Q: The target is an antitoxin from the Terrabacteria group.

Target sequence: MPNIKSSTDLRNNYNEISSFCHETSEPVFITKNGRGDLAVMSIELYNEFMSRYELYQLLQQSEADFTNGRTLSFEDSMKSLREDLKNGQL

Starting binder: MEEITIFEKEVSSNEIEFWQKDGDEKKAVAVIRKEITESGELEAKVVLNLKKLNKKDKEAVLELLDLLEKRTKGYKVYLFIYR

A model of the two together, with the target as the first chain:
């Protein structure tokens, strides 16, 4: 764990912890009574983690769509995406 | 305010993630998974998360689409779009 702080540190030194999370782009782990309790991170890092998680959920969903024949023509779809982008409709 | 950029992250020999960087923010927006079928055919599944993609910078979006085509050249491609 790269950085560990107490619950007291979180309460008393919030700005230091917040700055650390933003500057390092890493979580801070909070202990309570000597045990791990929280992971604190910037919203940007959280959103980064969740974007990857969501992408792999979609990949899992696509396996079912593929098995059931719910597929799209790549060439036609890419042409449509480029056209929609050009027209501001994407 | 700065140009939005696209970068690749090769997760394995058969899997490439595509990321969009906007300032200090990064987000995963697409992934390619490549496979060789039992008959020896080259197939690729492409997942594109349009809901997550920042579309303000049209050149960055076009670059992403160009990369998806480039990295799947020679494969039979199945595209899955999340809106």
């Amino acid at each position: 764990m790269p950085n560990i702080k107490s619950s007291t540190d979180l309460r008393n030194n919030y700005n230091e912890i917040s700055s650390f999370c933003h500057e390092t782009s890493e979580p801070v782990f909070i202990t309570k009574n000597g045990r791990g309790d929280l992971a604190v991170m910037s919203i940007e890092l959280y959103n980064e983690f969740m974007s990857r998680y969501e992408l792999y959920q979609l990949l899992q969903q696509s396996e079912a769509d593929f098995t059931n024949g719910r597929t799209l023509s790549f060439e036609d779809s890419m042409k449509s995406l480029r056209e929609d982008l050009k027209n501001g409709q994407l | 305010m700065e140009e939005i950029t696209i970068f690749e992250k090769e997760v394995s020999s058969n899997e490439i993630e595509f990321w969009q960087k906007d300032g200090d923010e990064k987000k995963a927006v697409a992934v390619i998974r490549k496979e060789i079928t039992e008959s020896g055919e080259l197939e690729a599944k492409v997942v594109l998360n349009l809901k997550k993609l920042n579309k303000k910078d049209k050149e960055a979006v076009l670059e992403l689409l160009d990369l998806l085509e480039k990295r799947t050249k020679g494969y039979k491609v199945y595209l899955f779009i999340y809106r």

A: Every structure and effect on binding here is a computed prediction, plausible perhaps, but not measured.

Q: With the starting binder as the template, is E17Y+L79F harmful or helpful?

A: Harmful, the predictions suggest. Binder Y17 touches target R52 and L55 but gives up glutamate's salt bridge to R52 and hydrogen bond to Y56. Binder F79 reaches beyond target F74 to S77, M78 and L81. The lost polar bonds may outweigh that gain, though the pairing hides which mutation is responsible.

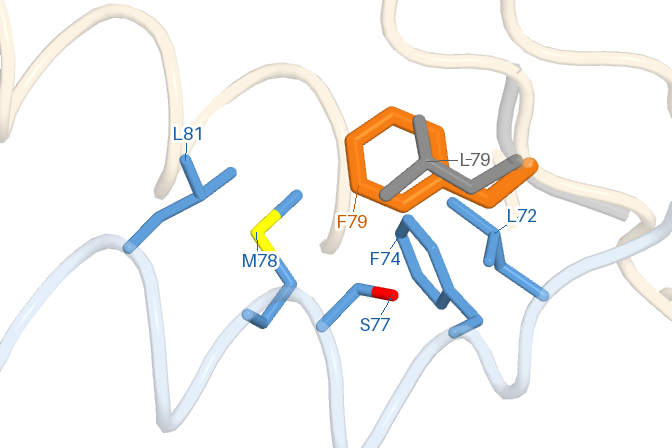
L79F beside target F74, S77, M78 and L81, with the old side chain gray, the new one orange and target residues blue. Only one of the repeated predictions is pictured each time, with dashes for its possible hydrogen bonds; the text follows the consensus of the predictions, so the two can differ.

Q: Would A28H disrupt binding?

A: Yes, predicted binding is severely disrupted. This strand position keeps its backbone hydrogen bond to target S51, and histidine adds contacts with L55 and Y56, but binder E17 stops resting against target R52. The ring probably crowds a spot suited to alanine.

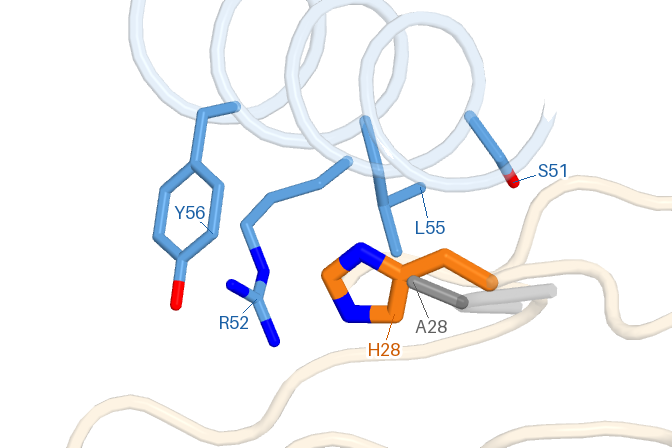
A28H with target S51, R52, L55 and Y56.

Q: Comment on whether A28L+V47P favours or disfavours binding.

A: It strongly disfavours modelled binding. Binder L28 meets the same target residues as histidine did, again at the cost of packing between binder E17 and target R52. Binder P47 still touches target L58 and L59, but proline lacks an amide hydrogen and may weaken its strand. Either mutation could contribute.

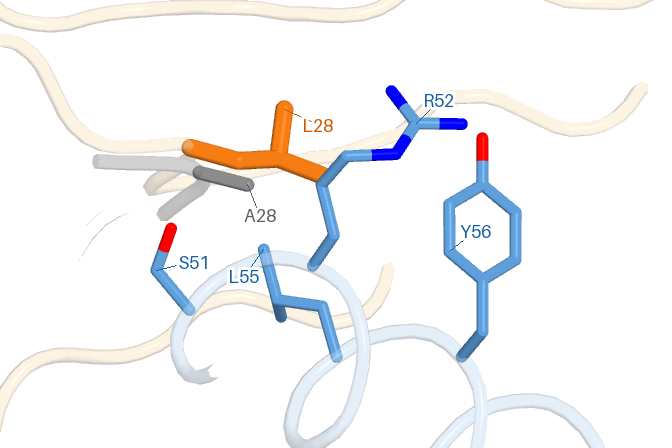
A28L with target S51, R52, L55 and Y56.

Q: How does K26P+V77T fare against the template?

A: About equally, by prediction. Binder P26 retains contact with target E48, and binder T77, shaped much like valine, stays against target F74. The template is unchanged.

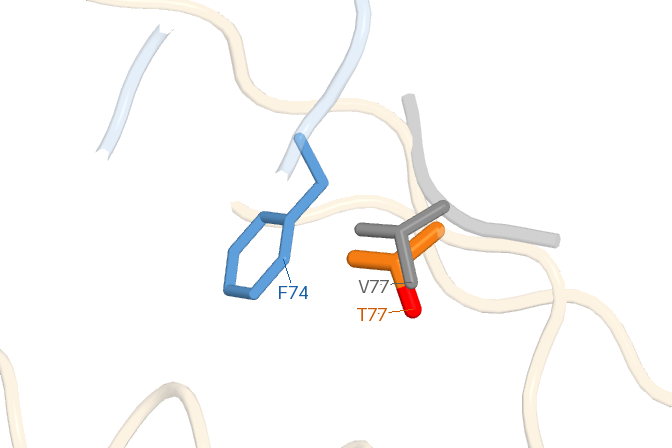
V77T beside target F74.

Q: Is E25M+E69G harmful or helpful?

A: Neither, as computed. Binder M25 touches target E44 and N47 and removes a negative charge near E44. In the binder's helix, G69 loses the salt bridge to target R82 and most contact with F74 and M78. A gain and a loss may cancel, or both may be unimportant.

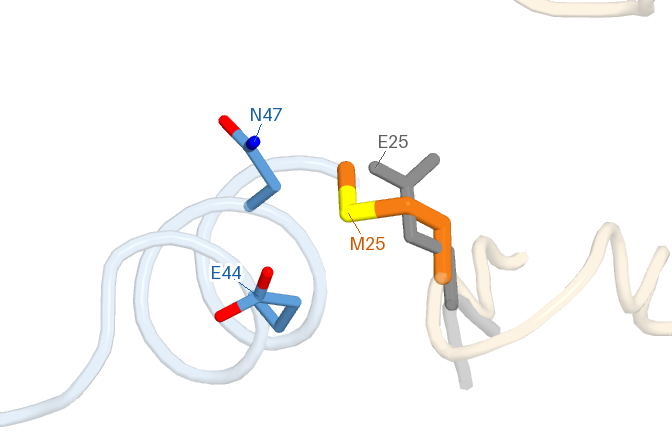
E25M with target E44 and N47.

Q: Would V47F+L79W disrupt binding?

A: Yes, a large loss is predicted. Binder F47 trades target L58 for S62, while W79 spreads over target L72, F74, S77, M78 and L81, and neighbouring binder F80 loses target D65. These rings may be too bulky for their strand positions, though neither is tested alone.

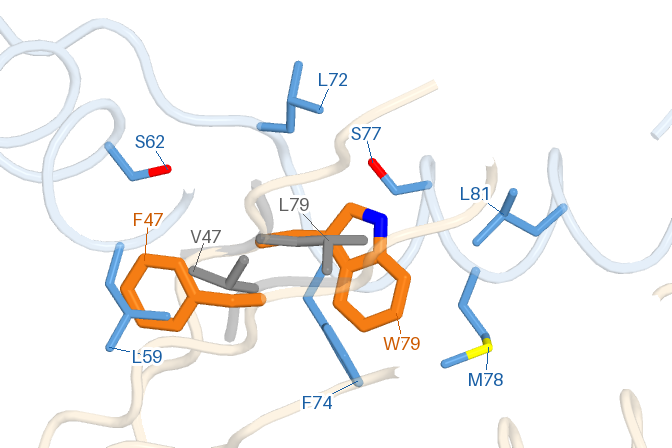
V47F+L79W with target L59, S62, F74, M78 and L81.

Q: Does K52R favour or disfavour binding?

A: It does neither in the model. This binder loop residue stays positive and keeps its salt bridge to target E54. Added contacts with target M50 and S51 bring no evident benefit.

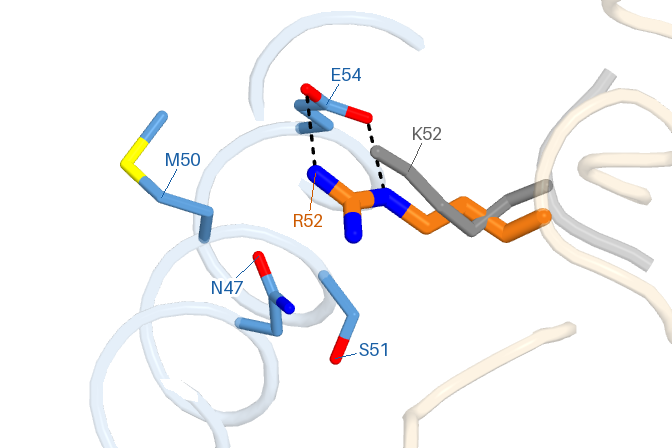
K52R with target M50, S51 and E54.

Q: Briefly, how does the A28I+D66N mutant compare with the template?

A: It is predicted to fare far worse. Binder I28 presses against target S51, R52 and L55, and binder E17 again loses its packing with R52. In the binder's helix, N66 replaces a salt bridge to target R82 with a hydrogen bond. Crowding at 28 fits the earlier mutants, but the lost charge may also matter.

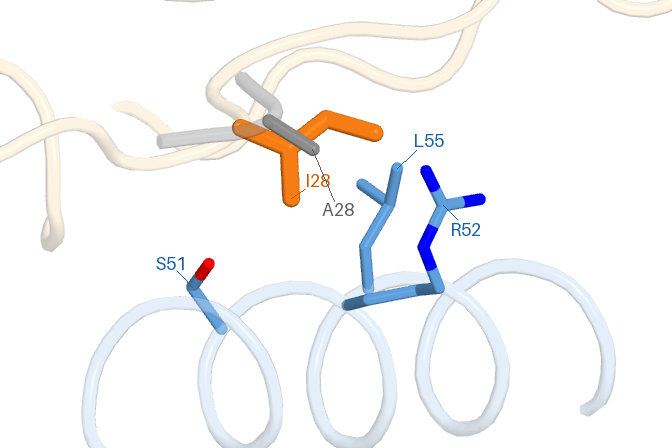
A28I with target S51, R52 and L55.

Q: Is E17P harmful or helpful?

A: Very harmful, according to the prediction. Binder P17 only grazes target Y56, losing both the hydrogen bond to it and the salt bridge to R52. This supports a role for glutamate's polar bonds, although proline may also distort the strand.

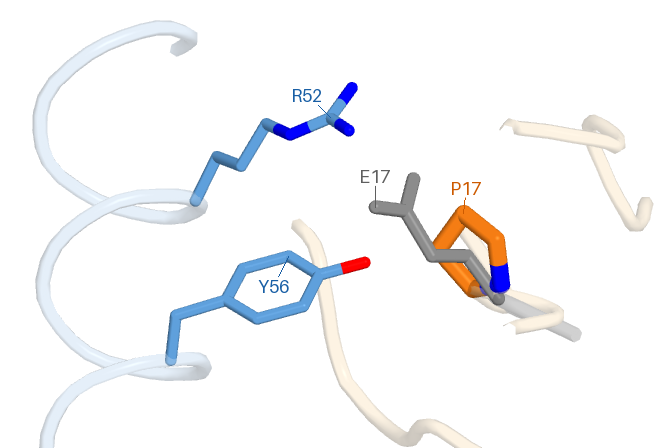
E17P with target R52 and Y56.

Q: Would K26R+L50F disrupt binding?

A: No, modelled binding looks undisturbed. Binder R26 stays positive but only brushes target E48 and S51. In the loop, binder F50 keeps target L90 and also reaches L81, with no net gain for the pair.

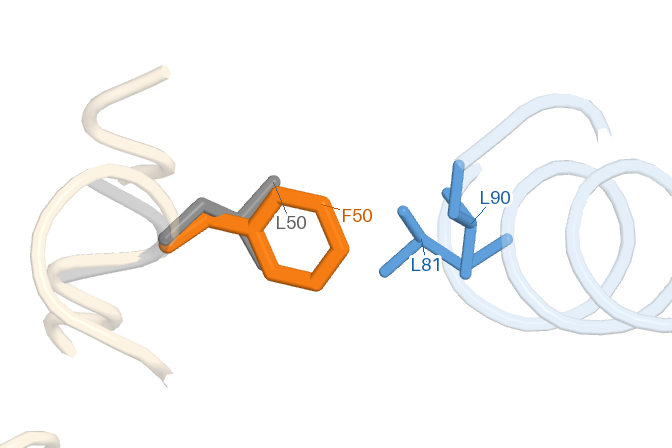
L50F with target L81 and L90.

Q: Comment on whether K26E favours or disfavours binding.

A: It disfavours predicted binding. The binder's lysine lay against target E48, and glutamate puts a like charge there. Repulsion is the likely cause, since mutants carrying proline or arginine here are tolerated.

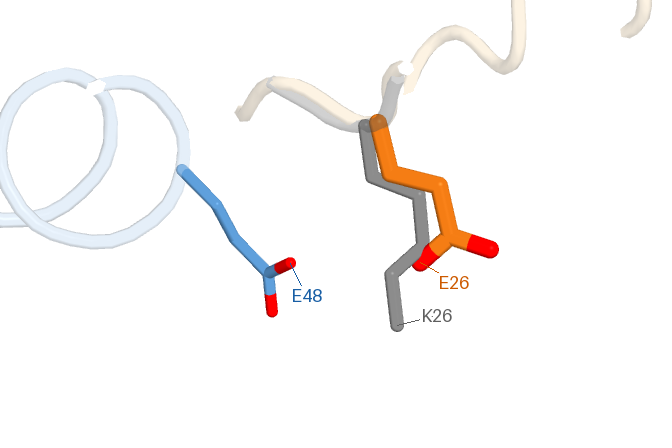
K26E beside target E48.

Q: How does K55Y fare against the template?

A: About equally in the model. Tyrosine in this binder loop leans on target L90 as lysine did, while binder L50 loses its contact there, so the ring seems to add little overall.

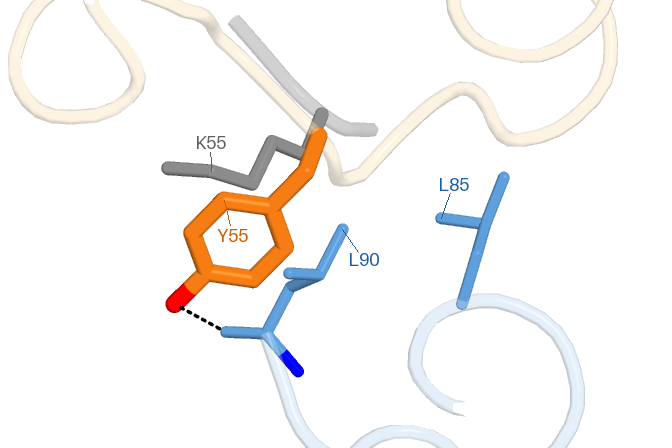
K55Y with target L85 and L90.

Q: Is A30Y harmful or helpful?

A: Harmful, by prediction. Like alanine, tyrosine at this strand position hardly reaches target L55. Nearby contacts shift, with binder E15 losing target Y56 and binder V31 trading target L59 for Y56, but these changes do not clearly explain the result.

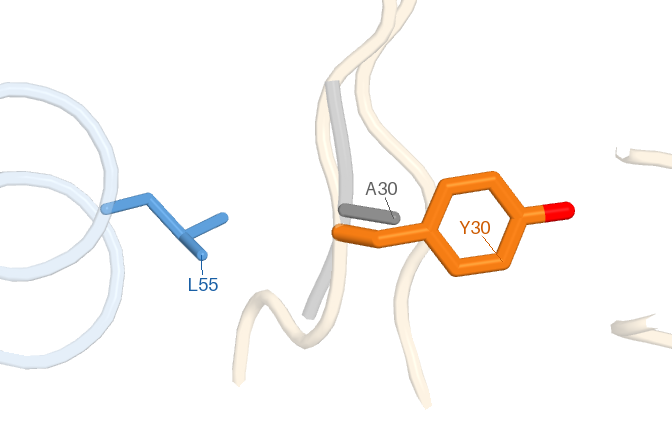
A30Y near target L55.

Q: Would K52L disrupt binding?

A: No, binding is expected to hold. Binder L52 rests against target S51 and gives up the salt bridge to E54. With lysine, arginine and leucine all faring alike, that bridge seems dispensable.

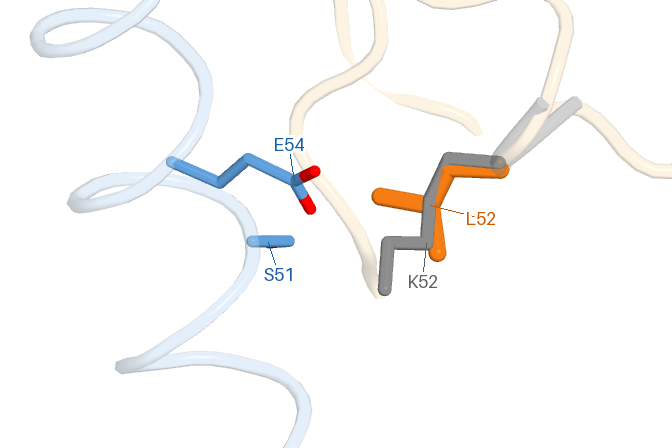
K52L with target S51 and E54.

Q: Does N49Y+V77W favour or disfavour binding?

A: It disfavours computed binding. Binder Y49 still meets target L58, and binder W77 still meets target F74. Both strand residues grow without finding new partners, so the bulk may fit poorly, but the contacts single out neither.

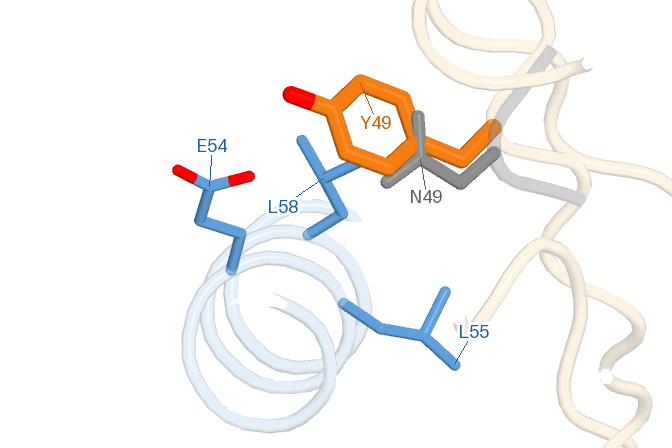
N49Y with target E54, L55 and L58.

Q: How does L50I compare with the template?

A: It is predicted to fare about equally. Isoleucine is similarly sized and hydrophobic, and preserves the binder loop's contact with target L90.

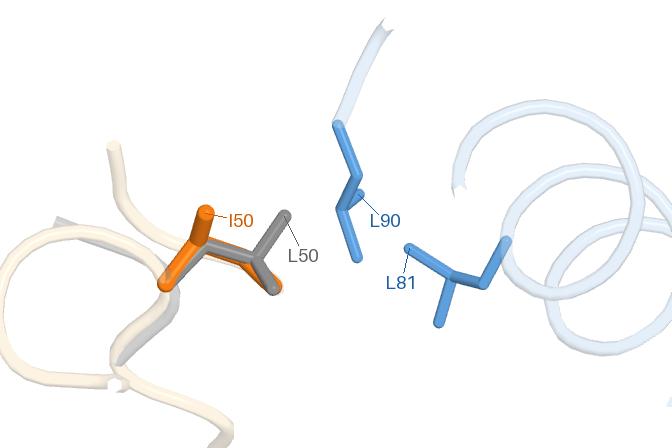
L50I with target L81 and L90.

Q: Is V31I harmful or helpful?

A: Helpful, the predictions suggest, and this mutant becomes the template. The binder's strand residue keeps target L55 and L59 and now reaches Y56 too. The extra carbon probably fills out this hydrophobic patch on the target helix. Binder E15 loses its contacts with Y56, which therefore seem expendable.

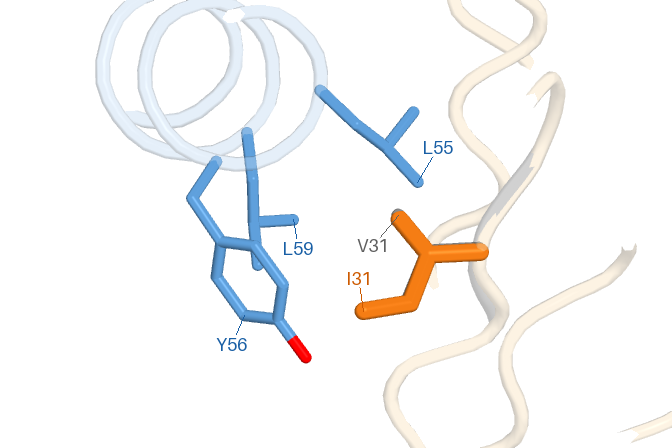
V31I with target L55, Y56 and L59.

Q: Would D24K+L79M, added to the V31I template, disrupt binding?

A: No, it enhances predicted binding, and both mutations are kept. Binder M79 retains target F74, adds S77 and forms a backbone-to-backbone hydrogen bond with L72. Flexible methionine may let the strand settle more comfortably than the aromatic rings did. Binder K24, in a loop, skims target H22 and E23, where aspartate made no steady contact. Its positive charge may suit E23, so the credit cannot be assigned to either mutation.

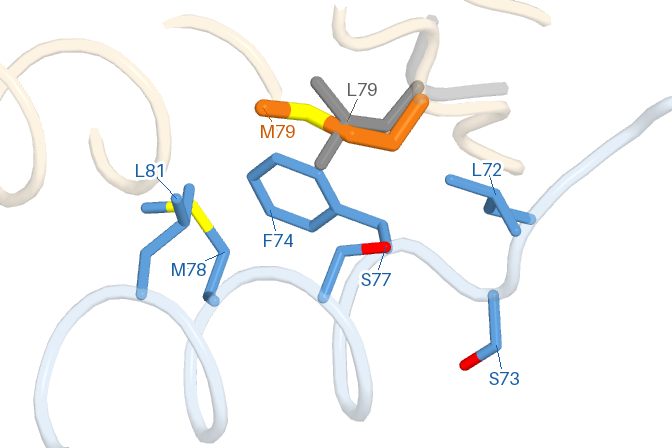
L79M with target L72, F74 and S77.

Q: Which design is best overall?

A: V31I+D24K+L79M, which is predicted to bind better than the start and has a confidently modelled interface.

Final sequence: MEEITIFEKEVSSNEIEFWQKDGKEKKAVAIIRKEITESGELEAKVVLNLKKLNKKDKEAVLELLDLLEKRTKGYKVYMFIYR

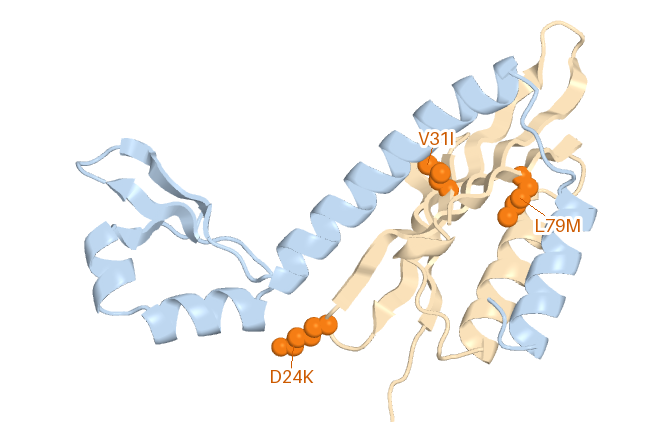
The final complex, with the target pale blue, the binder pale orange and mutated side chains as orange spheres.

Q: What does this target want from a binder?

A: The predictions favour hydrophobic coverage of two helical stretches. Binder I31 and V47 cover the patch formed by target L55, Y56, L58 and L59, with binder Y78 and F80 against target F66 further along. Binder L65, V77, M79 and I81 cover the region around target F74, M78 and L81. Moderately sized side chains, such as isoleucine at 31 and possibly methionine at 79, seem to suit these surfaces.

They also favour glutamate at binder 17, bonded to target R52 and Y56, and a small residue, alanine, at binder 28. Binder loop positions 50, 52 and 55 look permissive.

They argue against bulk at binder 28, tyrosine at 30, proline at 17 and a negative charge at 26, facing target E48. Proline at binder 47 and aromatic rings at 47, 49, 77 and 79 are also suspect, though they appear only in paired mutations. Touching more of the target does not by itself improve predicted binding.